# Reading a Binding Site Through Its Mutations

Phe63 is the residue to know first on this target. It is a large, greasy aromatic ring, and in the starting design five binder residues gather on it: Leu55, Met59 and Ala62 from helix 3, and Tyr78 and Val81 from helix 4. The target is a spike base protein of the RCAP_Rcc01079 family from Sphingomonas, and the sequence used may be one domain of it.

Target sequence: MAYNASQYPNTPSSSVKRTAVITPSDTASILATKSIFVVSGGTVVLKCSEDSTAQTFANLPAFTELTFEVVAVLATGTTATDIRACY

The binder is a 91-residue helical minibinder. Besides the cluster on Phe63, its Met74 and Ile77 touch target Phe37, Ile77 also touches Thr19, Gln73 touches Cys86, Glu58 touches Ala62, and Glu84 forms a salt bridge with target Arg84.

Starting design: SSAIERLREKIKELREIIENIEDDKDFDSEEIADLLIEMVPLARAVTKSKATKQLLSEMEQAINKNRDSISIQMVLIYLDVLEEILKAIES

Computed backbone of the complex, before any changes:
């Protein structure tokens, strides 16, 4: 899957790049991250930019950084309550 | 009280330091980690929640593990969490 800036646009607020809270969703995509940060710990179900299916990361410690290009965090299966995208 | 006020002031000061960094060579990860670590006992002293105290211990461990590689984004996340802890205490 080739990266294309027009396919993954940096949208409104693009003048300041920083962290954002991720709301897990089984249907919504997010801008591909540089990393994500799991604050509270737990299980995260996510898709990286080149994944065809979601991957499950169980029992992550609090304050775990995953240096992944994440395009979705699914609500089904995710028990971590505070996940933040880093751009 | 005074621990809450001191923590709030330290958070503000570090945010200002981070906002004024224009050159990556001026960013000293270990110095910033030391400033963050000073905030943990202040936050622990003012919270009663066992869960929050455990989270603070995990924060301290993460900061110490990554002393030479803390990014500005990581600092902002740590400061946001500390500020949220303060707001929860004040509510």
């Amino acid at each position: 899957m080739a990266y294309n800036a027009s396919q993954y646009p940096n949208t409104p607020s693009s003048s300041v790049k920083r962290t954002a809270v991720i709301t897990p969703s089984d249907t919504a995509s997010i801008l591909a991250t540089k990393s994500i940060f799991v604050v509270s710990g737990g299980t995260v179900v996510l898709k990286c930019s080149e994944d065809s299916t979601a991957q499950t990361f169980a029992n992550l410690p609090a304050f775990t950084e995953l240096t992944f290009e994440v395009v979705a965090v699914l609500a089904t299966g995710t028990t971590a309550t505070d996940i933040r995208a880093c751009y | 009280s005074s621990a809450i006020e001191r923590l709030r002031e330290k958070i503000k000061e570090l945010r200002e330091i981070i906002e004024n960094i224009e050159d990556d060579k001026d960013f000293d990860s270990e110095e910033i980690a030391d400033l963050l670590i000073e905030m943990v006992p202040l936050a622990r002293a003012v919270t009663k929640s066992k869960a929050t105290k455990q989270l603070l211990s995990e924060m301290e461990q993460a900061i110490n593990k990554n002393r030479d590689s803390i990014s500005i984004q990581m600092v902002l996340i740590y400061l946001d969490v500390l500020e949220e802890i303060l707001k929860a205490i004040e509510s």

Structures and outcomes alike are computed, not measured in a lab. Each round changes the running best, and a change is kept only if the result is predicted to be better.

## Round 1: M74A

Met74 sits on helix 4 of the binder, where its long, flexible side chain rests against target Phe37. M74A cuts that side chain down to a single methyl group. Would you label this variant a gain, a loss or neutral with respect to binding?

A gain, and a large one by prediction, so Ala74 is carried forward. Ala74 still touches Phe37, but the binder shifts on the target. Ser71 now hydrogen-bonds to Glu65, and Ile77 reaches Arg84 and Cys86. A likely reason is size: the smaller residue may let the helix settle into a better position.

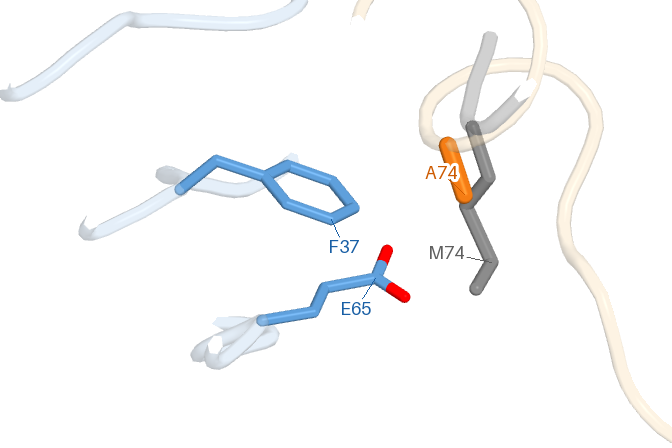
Close-up of M74A, with the old side chain in gray, the new one in orange, and target Phe37 and Glu65 in blue. Only one of the repeated predictions is pictured each time, with dashes for its possible hydrogen bonds; the text goes by what most predictions agree on, which may be fewer bonds.

## Round 2: I77A

One turn along the same helix, binder Ile77 now touches four target residues: Thr19, Phe37, Arg84 and Cys86. I77A trims it to a methyl group. Does this give the binder better affinity for the target than the running best has?

No, the predicted affinity is much poorer, and Ile77 stays. Ala77 keeps only Phe37. Tyr78 picks up Phe37 and Val81 picks up Val39, while Ala74 loses its contact with Phe37. The probable cause is lost hydrophobic surface, which the new contacts do not seem to repay.

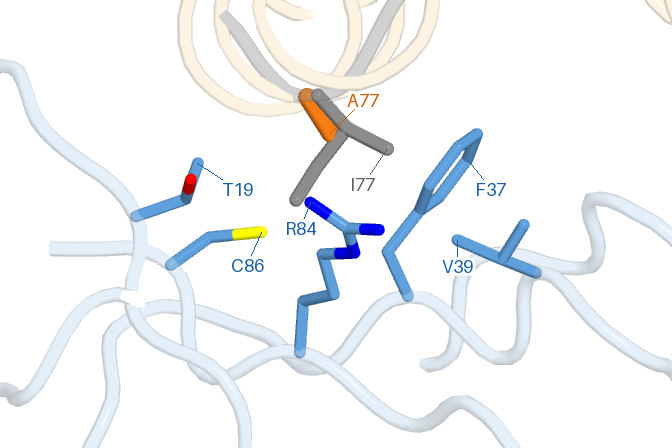
Close-up of I77A, with target Thr19, Phe37, Val39, Arg84 and Cys86.

## Round 3: L55W and A74M

Two mutations arrive together. On helix 3, Leu55 touches Phe63, and L55W swaps it for a much larger aromatic residue. On helix 4, A74M restores the original methionine beside Phe37. Is the pair expected to be affinity-enhancing or affinity-reducing?

It is expected to be strongly reducing, so neither change is kept. Trp55 touches Val39 as well as Phe63, Met74 adds Glu65, and Gln73 gains contacts with Thr19 and Tyr87, including a hydrogen bond to the backbone of Tyr87. Yet the binder shifts, and the hydrogen bonds from Ser71 to Glu65 and from Asp80 to Thr19 disappear, as does Ile77's contact with Cys86. Added bulk may be forcing this shift, though the pair cannot say which residue is responsible.

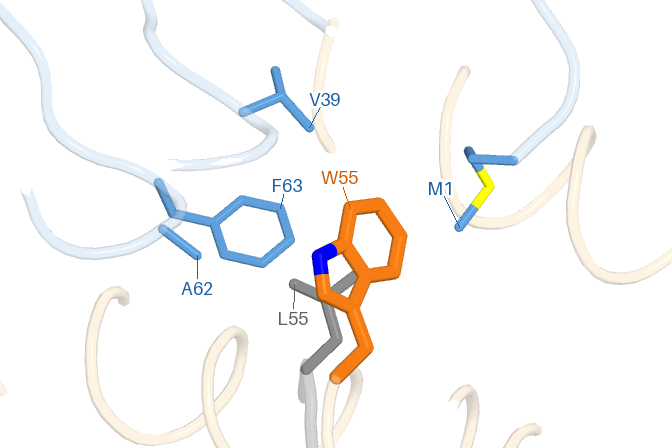
Close-up of L55W, with target Met1, Val39, Ala62 and Phe63.

## Round 4: L55Q and L76I

Leu55 changes again, this time to a polar residue of moderate size, glutamine. Alongside it, L76I alters a helix 4 residue that lies against target Lys17, keeping it greasy but moving the branch in its side chain. Gain, loss or neutral?

The prediction is a gain, and both mutations join the running best. Gln55 still touches Phe63 and Ile76 still touches Lys17, so the listed contacts do not explain the improvement. Nor can it be credited to either mutation alone.

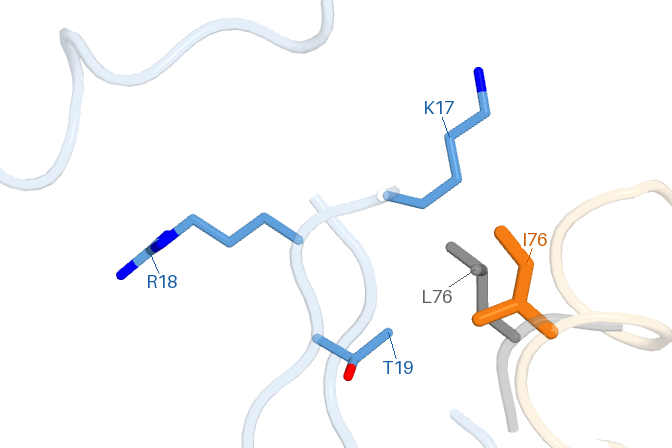
Close-up of L76I, with target Lys17, Arg18 and Thr19.

## Round 5: R8K, E19G and I77P

Two of these mutations, R8K and E19G, are on helix 1, where neither original residue has a steady contact with the target. The third, I77P, puts proline in the middle of helix 4, at the residue that touches Thr19, Phe37, Arg84 and Cys86. Does the trio give better affinity than the running best has?

No, poorer affinity is predicted, and the running best stands. Pro77 keeps Thr19, Phe37 and Cys86 but loses Arg84, while Tyr78 gains Phe37 and Val81 gains Val39. Proline fits poorly inside a helix, which may contribute, but the three changes are not separated.

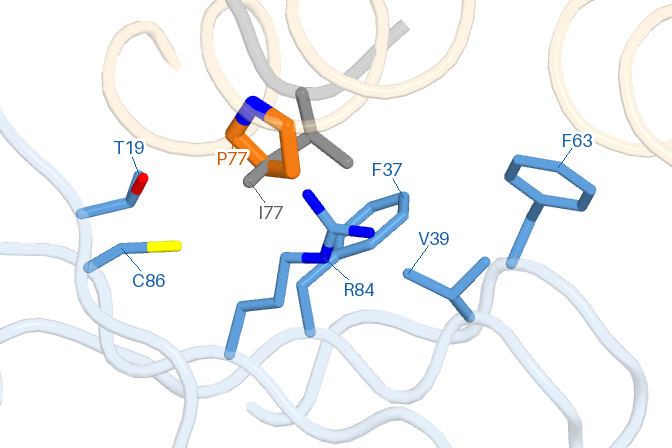
Close-up of I77P, with target Thr19, Phe37, Val39, Phe63, Arg84 and Cys86.

## Round 6: E58S

Glu58, on helix 3, lies against target Ala62. E58S replaces its long, negatively charged side chain with a small, neutral one. Is that expected to enhance affinity or reduce it?

Neither: the computed result is about the same, and Glu58 stays. Ser58 touches Phe63 instead of Ala62. One contact is traded for another, and the glutamate's charge has no listed partner on the target to lose.

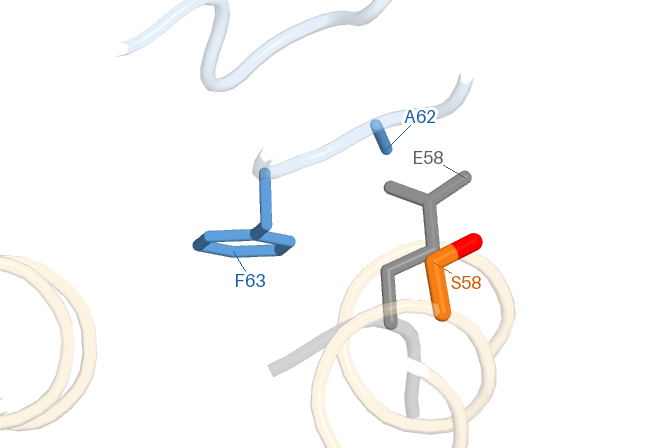
Close-up of E58S, with target Ala62 and Phe63.

## Round 7: Q73V and E84Q

Both mutations are on helix 4. Gln73 touches Cys86, and Q73V makes it greasy and branched. Glu84 holds its salt bridge with target Arg84, and E84Q removes the negative charge while nearly keeping the shape. How would you label the pair: gain, loss or neutral?

Loss, according to the prediction, so both original residues remain. Val73 touches Lys17 as well as Cys86, and Ala62 gains Phe63, but the binder shifts and Ile77 lets go of Cys86. Gln84 has only a marginal contact with Arg84. Losing the charge pair is a plausible part of the cost, though Q73V may share it.

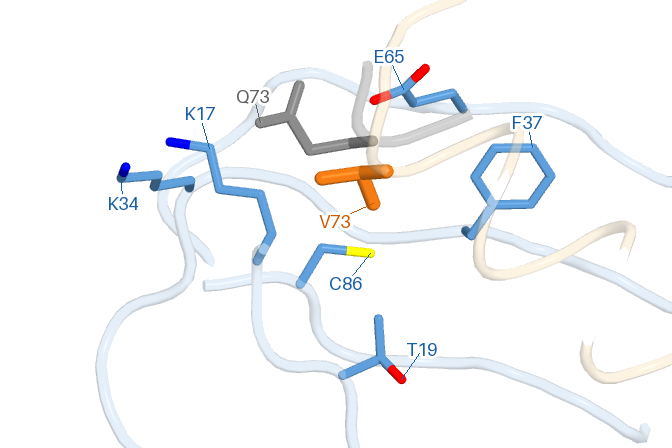
Close-up of Q73V, with target Lys17, Thr19, Lys34, Phe37, Glu65 and Cys86.

## Round 8: Q73R and Y78N

Gln73, still resting on Cys86, now becomes a long, positively charged arginine. With it, Y78N replaces an aromatic ring that lies on Phe63 with a small polar side chain. Does this pair bind better than the running best?

No, the predicted affinity is about equal, and neither mutation is adopted. Arg73 touches Phe37 and Cys86 and forms a salt bridge with Glu65. Asn78 still touches Phe63, with less surface to offer. A gain at one position may be offsetting a loss at the other, but the pair cannot confirm it.

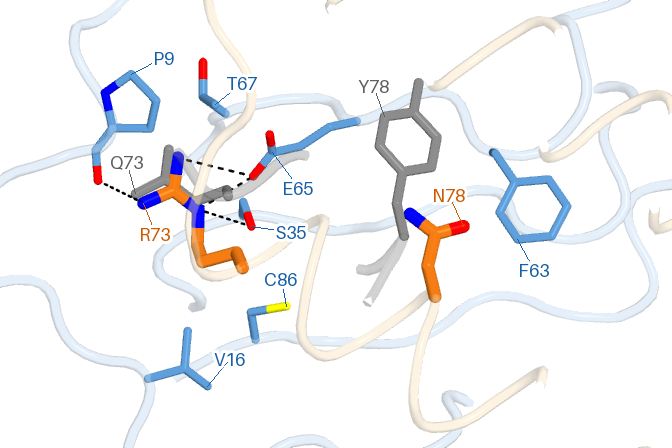
Close-up of Q73R and Y78N, with target Pro9, Val16, Ser35, Phe63, Glu65, Thr67 and Cys86.

## Round 9: M59S

Met59 is another of the helix 3 residues on Phe63. M59S, made alone, replaces its long, greasy side chain with a short polar one. Would you expect enhanced or reduced affinity?

Reduced, and by a wide margin in the prediction, so Met59 stays. The model no longer finds a placement of the binder that it trusts, so there are no new contacts to interpret. Serine offers Phe63 far less hydrophobic surface, which is the likely problem.

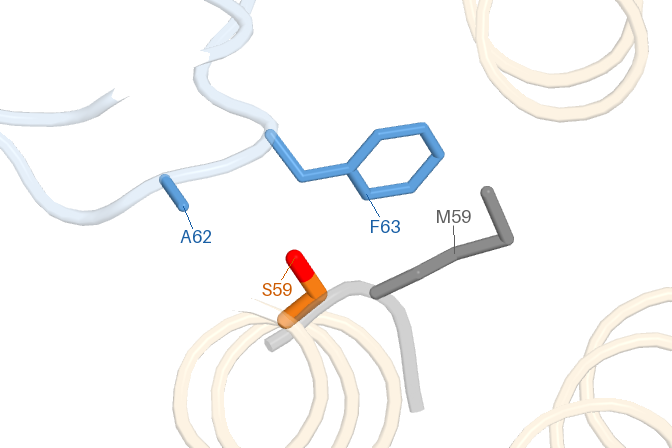
Close-up of M59S, with target Ala62 and Phe63.

## Round 10: V81D

Val81 approaches Phe63 from helix 4. V81D gives this position a negative charge, with target Arg84 not far away. Gain, loss or neutral?

A large loss is predicted, and valine is retained. Asp81 does form a salt bridge with Arg84, but Glu84 loses its own, and the contact with Phe63 is gone. The charge pair seems to have moved rather than multiplied, at the price of greasy contact.

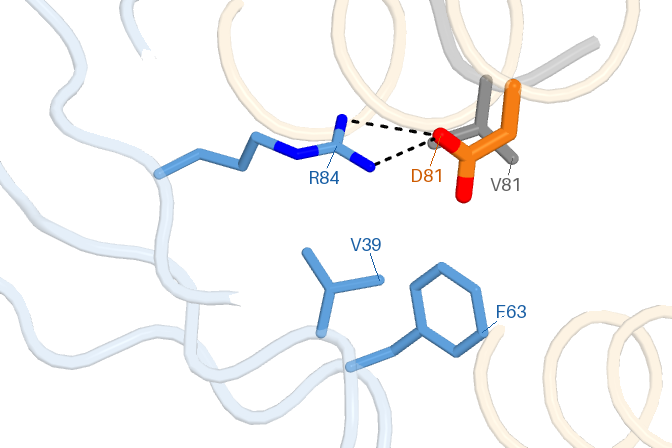
Close-up of V81D, with target Val39, Phe63 and Arg84.

## Round 11: I72P, Y78E and E84Y

Three helix 4 residues change at once. Ile72 only grazes Lys17, and I72P makes it proline. Tyr78 lies on Phe63, and Y78E makes it acidic. Glu84 pairs with Arg84, and E84Y swaps its charge for an aromatic ring. Does the set improve affinity over the running best?

No, the predicted affinity is far poorer, and all three are dropped. The model has no placement it trusts, so individual contacts cannot be judged. A proline in the helix, a charge facing Phe63 and a lost salt bridge are all plausible culprits, and nothing here separates them.

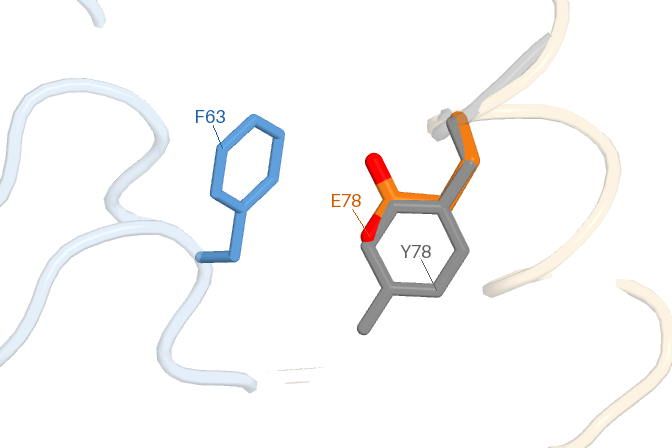
Close-up of Y78E, laid onto the earlier design's pose, with target Phe63.

## Round 12: Q55E, Q73Y and E84D

Gln55, on Phe63, gains a negative charge through Q55E. Gln73, on Cys86, becomes a large aromatic residue through Q73Y. Glu84, paired with Arg84, keeps its charge but loses length through E84D. Is the trio expected to enhance or reduce affinity?

Neither, since the computed result is about the same and the running best is unchanged. Glu55 still touches Phe63. Tyr73 reaches Lys17, Cys86 and Tyr87, and its side chain hydrogen-bonds to the backbone of Tyr87. Against that, the binder shifts, Ile77 loses Cys86, and the shorter Asp84 makes only slight contact with Arg84. These effects may cancel.

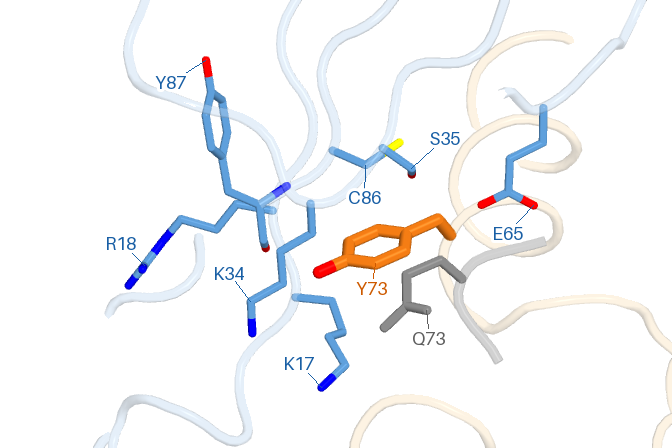
Close-up of Q73Y, with target Lys17, Arg18, Lys34, Ser35, Glu65, Cys86 and Tyr87.

## Round 13: N20P, Q73R and I77A

Two familiar mutations return with a new one. N20P stiffens a loop residue that has no steady target contact. Q73R again puts arginine where glutamine touches Cys86. I77A again trims the isoleucine that touches Thr19, Phe37, Arg84 and Cys86. What label fits the trio?

Gain, by prediction, and all three mutations enter the running best. The binder shifts. Arg73 touches Lys17, Lys34, Cys86 and Tyr87, and its side chain hydrogen-bonds to the backbone of Tyr87, despite lying near the like-charged Lys17. Ala77 keeps only Phe37, which Tyr78 now also touches while Ala74 lets go. Ala62 gains Phe63, and the backbone of Ile21 hydrogen-bonds to Lys17. Arginine's long reach may compensate for the trimmed isoleucine, but the credit belongs to the set.

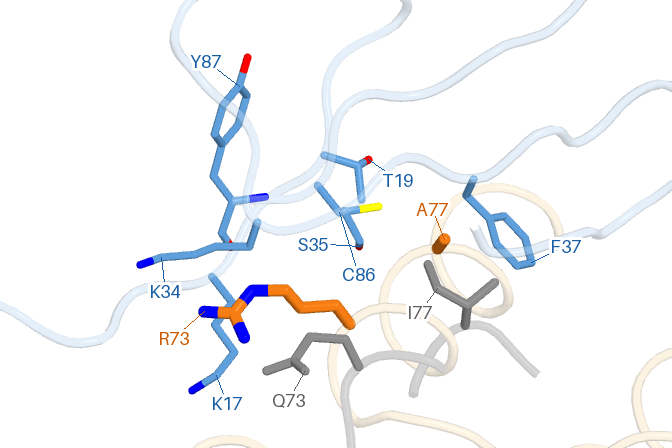
Close-up of Q73R and I77A, with target Lys17, Thr19, Lys34, Ser35, Phe37, Cys86 and Tyr87.

## Round 14: A77G

The new Ala77 touches only Phe37. A77G removes its last side-chain carbon. Does the binder gain affinity over the running best?

No, affinity is predicted to be about equal, and alanine stays. Gly77 has just a trace of contact with Phe37. So little side chain was left here that removing it may simply matter little.

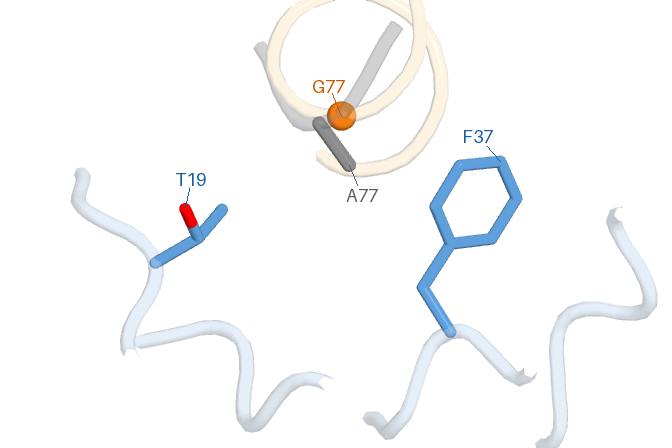
Close-up of A77G, with target Thr19 and Phe37.

## Round 15: K12E, P20A and R73A

K12E reverses a charge on helix 1, and P20A replaces the loop proline; neither original residue has a steady target contact. R73A cuts away the arginine that touches Lys17, Lys34, Cys86 and Tyr87 and hydrogen-bonds to the backbone of Tyr87. Enhancing or reducing?

Strongly reducing, the prediction says, and none of the three is kept. Ala73 holds only Cys86, although Ala74 regains Phe37. The lost reach of arginine is the most visible change at the interface, but the other two mutations could also contribute.

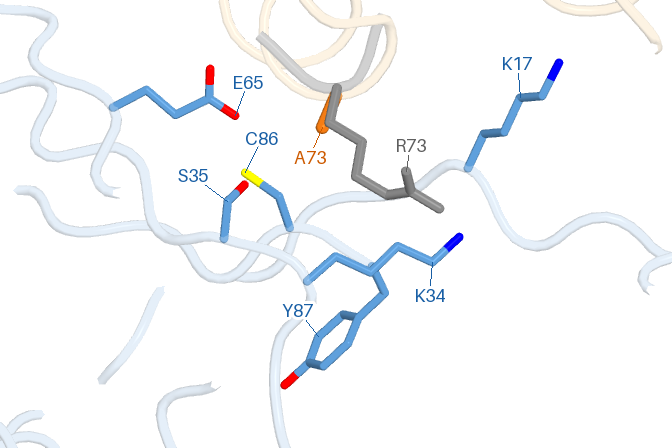
Close-up of R73A, with target Lys17, Lys34, Ser35, Glu65, Cys86 and Tyr87.

## Round 16: I32V, R73H and E84Q

I32V makes a slight trim on helix 2, away from any steady target contact. R73H replaces the far-reaching arginine with a shorter ring. E84Q once more neutralizes the partner of Arg84. Gain, loss or neutral?

A loss is predicted, and the running best holds. His73 touches Thr19 and Cys86 but misses Lys17, Lys34 and Tyr87. Gln84 scarcely meets Arg84. Asp80 forms a salt bridge with Arg84 instead, giving up its hydrogen bond to Thr19, and Ala74 regains Phe37. Shorter reach and a missing charge could both matter.

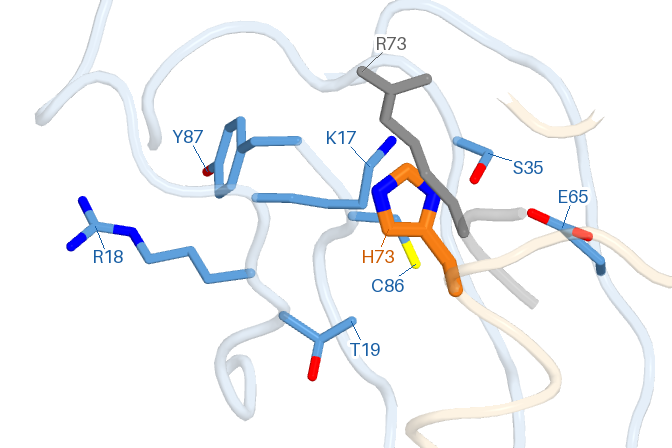
Close-up of R73H, with target Lys17, Arg18, Thr19, Ser35, Glu65, Cys86 and Tyr87.

## Round 17: E16D, E58H and D80V

E16D shortens an acidic residue on helix 1 that has no steady target contact. E58H changes a helix 3 residue that now touches both Ala62 and Phe63. D80V replaces the aspartate that hydrogen-bonds to Thr19 with a greasy residue. Is affinity better than the running best's?

No, it is predicted to be far poorer, and all three are rejected. The model again lacks a placement it trusts, so no new contacts can be read. Valine's side chain cannot make the hydrogen bond to Thr19, which may be part of the trouble, but the mutations are not separated.

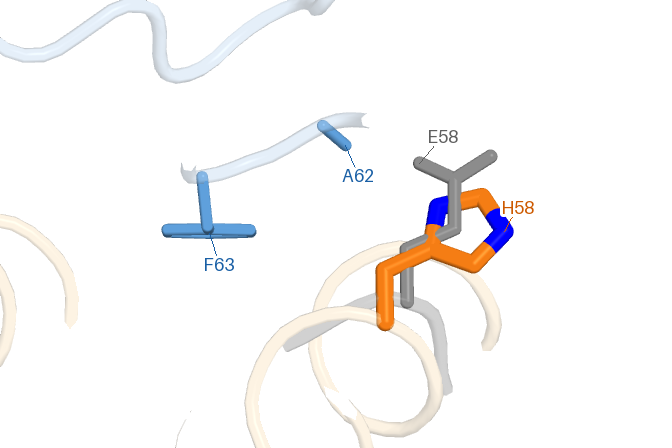
Close-up of E58H, with target Ala62 and Phe63.

## The overall best

The best design overall is the one from round 13. It carries L55Q, M74A, L76I, N20P, Q73R and I77A, and is predicted to bind far better than the starting design.

Final design: SSAIERLREKIKELREIIEPIEDDKDFDSEEIADLLIEMVPLARAVTKSKATKQQLSEMEQAINKNRDSISIRAVIAYLDVLEEILKAIES

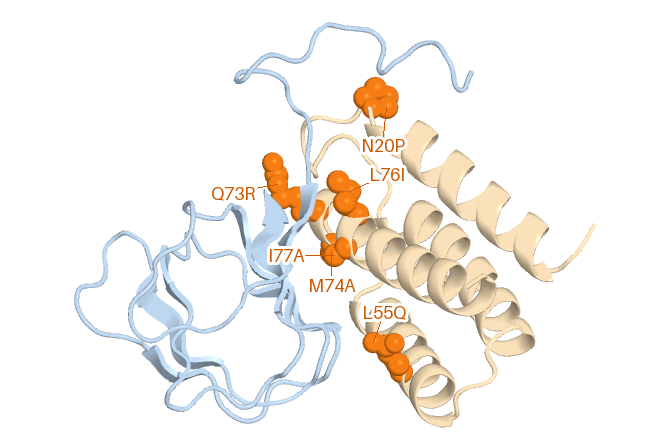
The whole final complex, with the target in pale blue, the binder in pale orange, and the side chains that differ from the start as orange spheres.

## What this target wants from a binder

The predictions favor a greasy cover over Phe63. Met59 and Val81 are the clearest cases, because a polar or charged replacement at either, made alone, is predicted to be very costly. Tyr78 belongs to the same cluster, but its evidence is mixed: asparagine comes out about even alongside Q73R, while glutamate appears only in a set that fails badly. Position 55, at the same ring, accepts glutamine within an improved pair, so not every neighbor of Phe63 must be greasy.

Near Phe37, small is favored at position 74, where alanine alone brings a large predicted gain. Position 77 depends on its surroundings. Trimming isoleucine to alanine is costly by itself, yet it is part of a gain alongside Arg73 and Pro20, after which glycine does about as well.

Position 73 appears to suit a long side chain that can reach Lys17, Lys34, Cys86 and the backbone of Tyr87. Arginine does this in the best design, while valine, alanine and histidine appear only in sets that lose. Tyrosine, in a set that breaks even, remains an open option.

At position 84, glutamate is the safest choice opposite Arg84. Both sets containing glutamine lose, and aspartate appears in one that merely holds level. Asp80, which hydrogen-bonds to Thr19, is also worth keeping, though its replacement was tried only in company. Position 58 is more forgiving, since serine alone changes little.

What to avoid, then, is polar or charged replacement of Met59 or Val81, bulk at position 74, and, more tentatively, proline within helix 4 and the loss of negative charge opposite Arg84.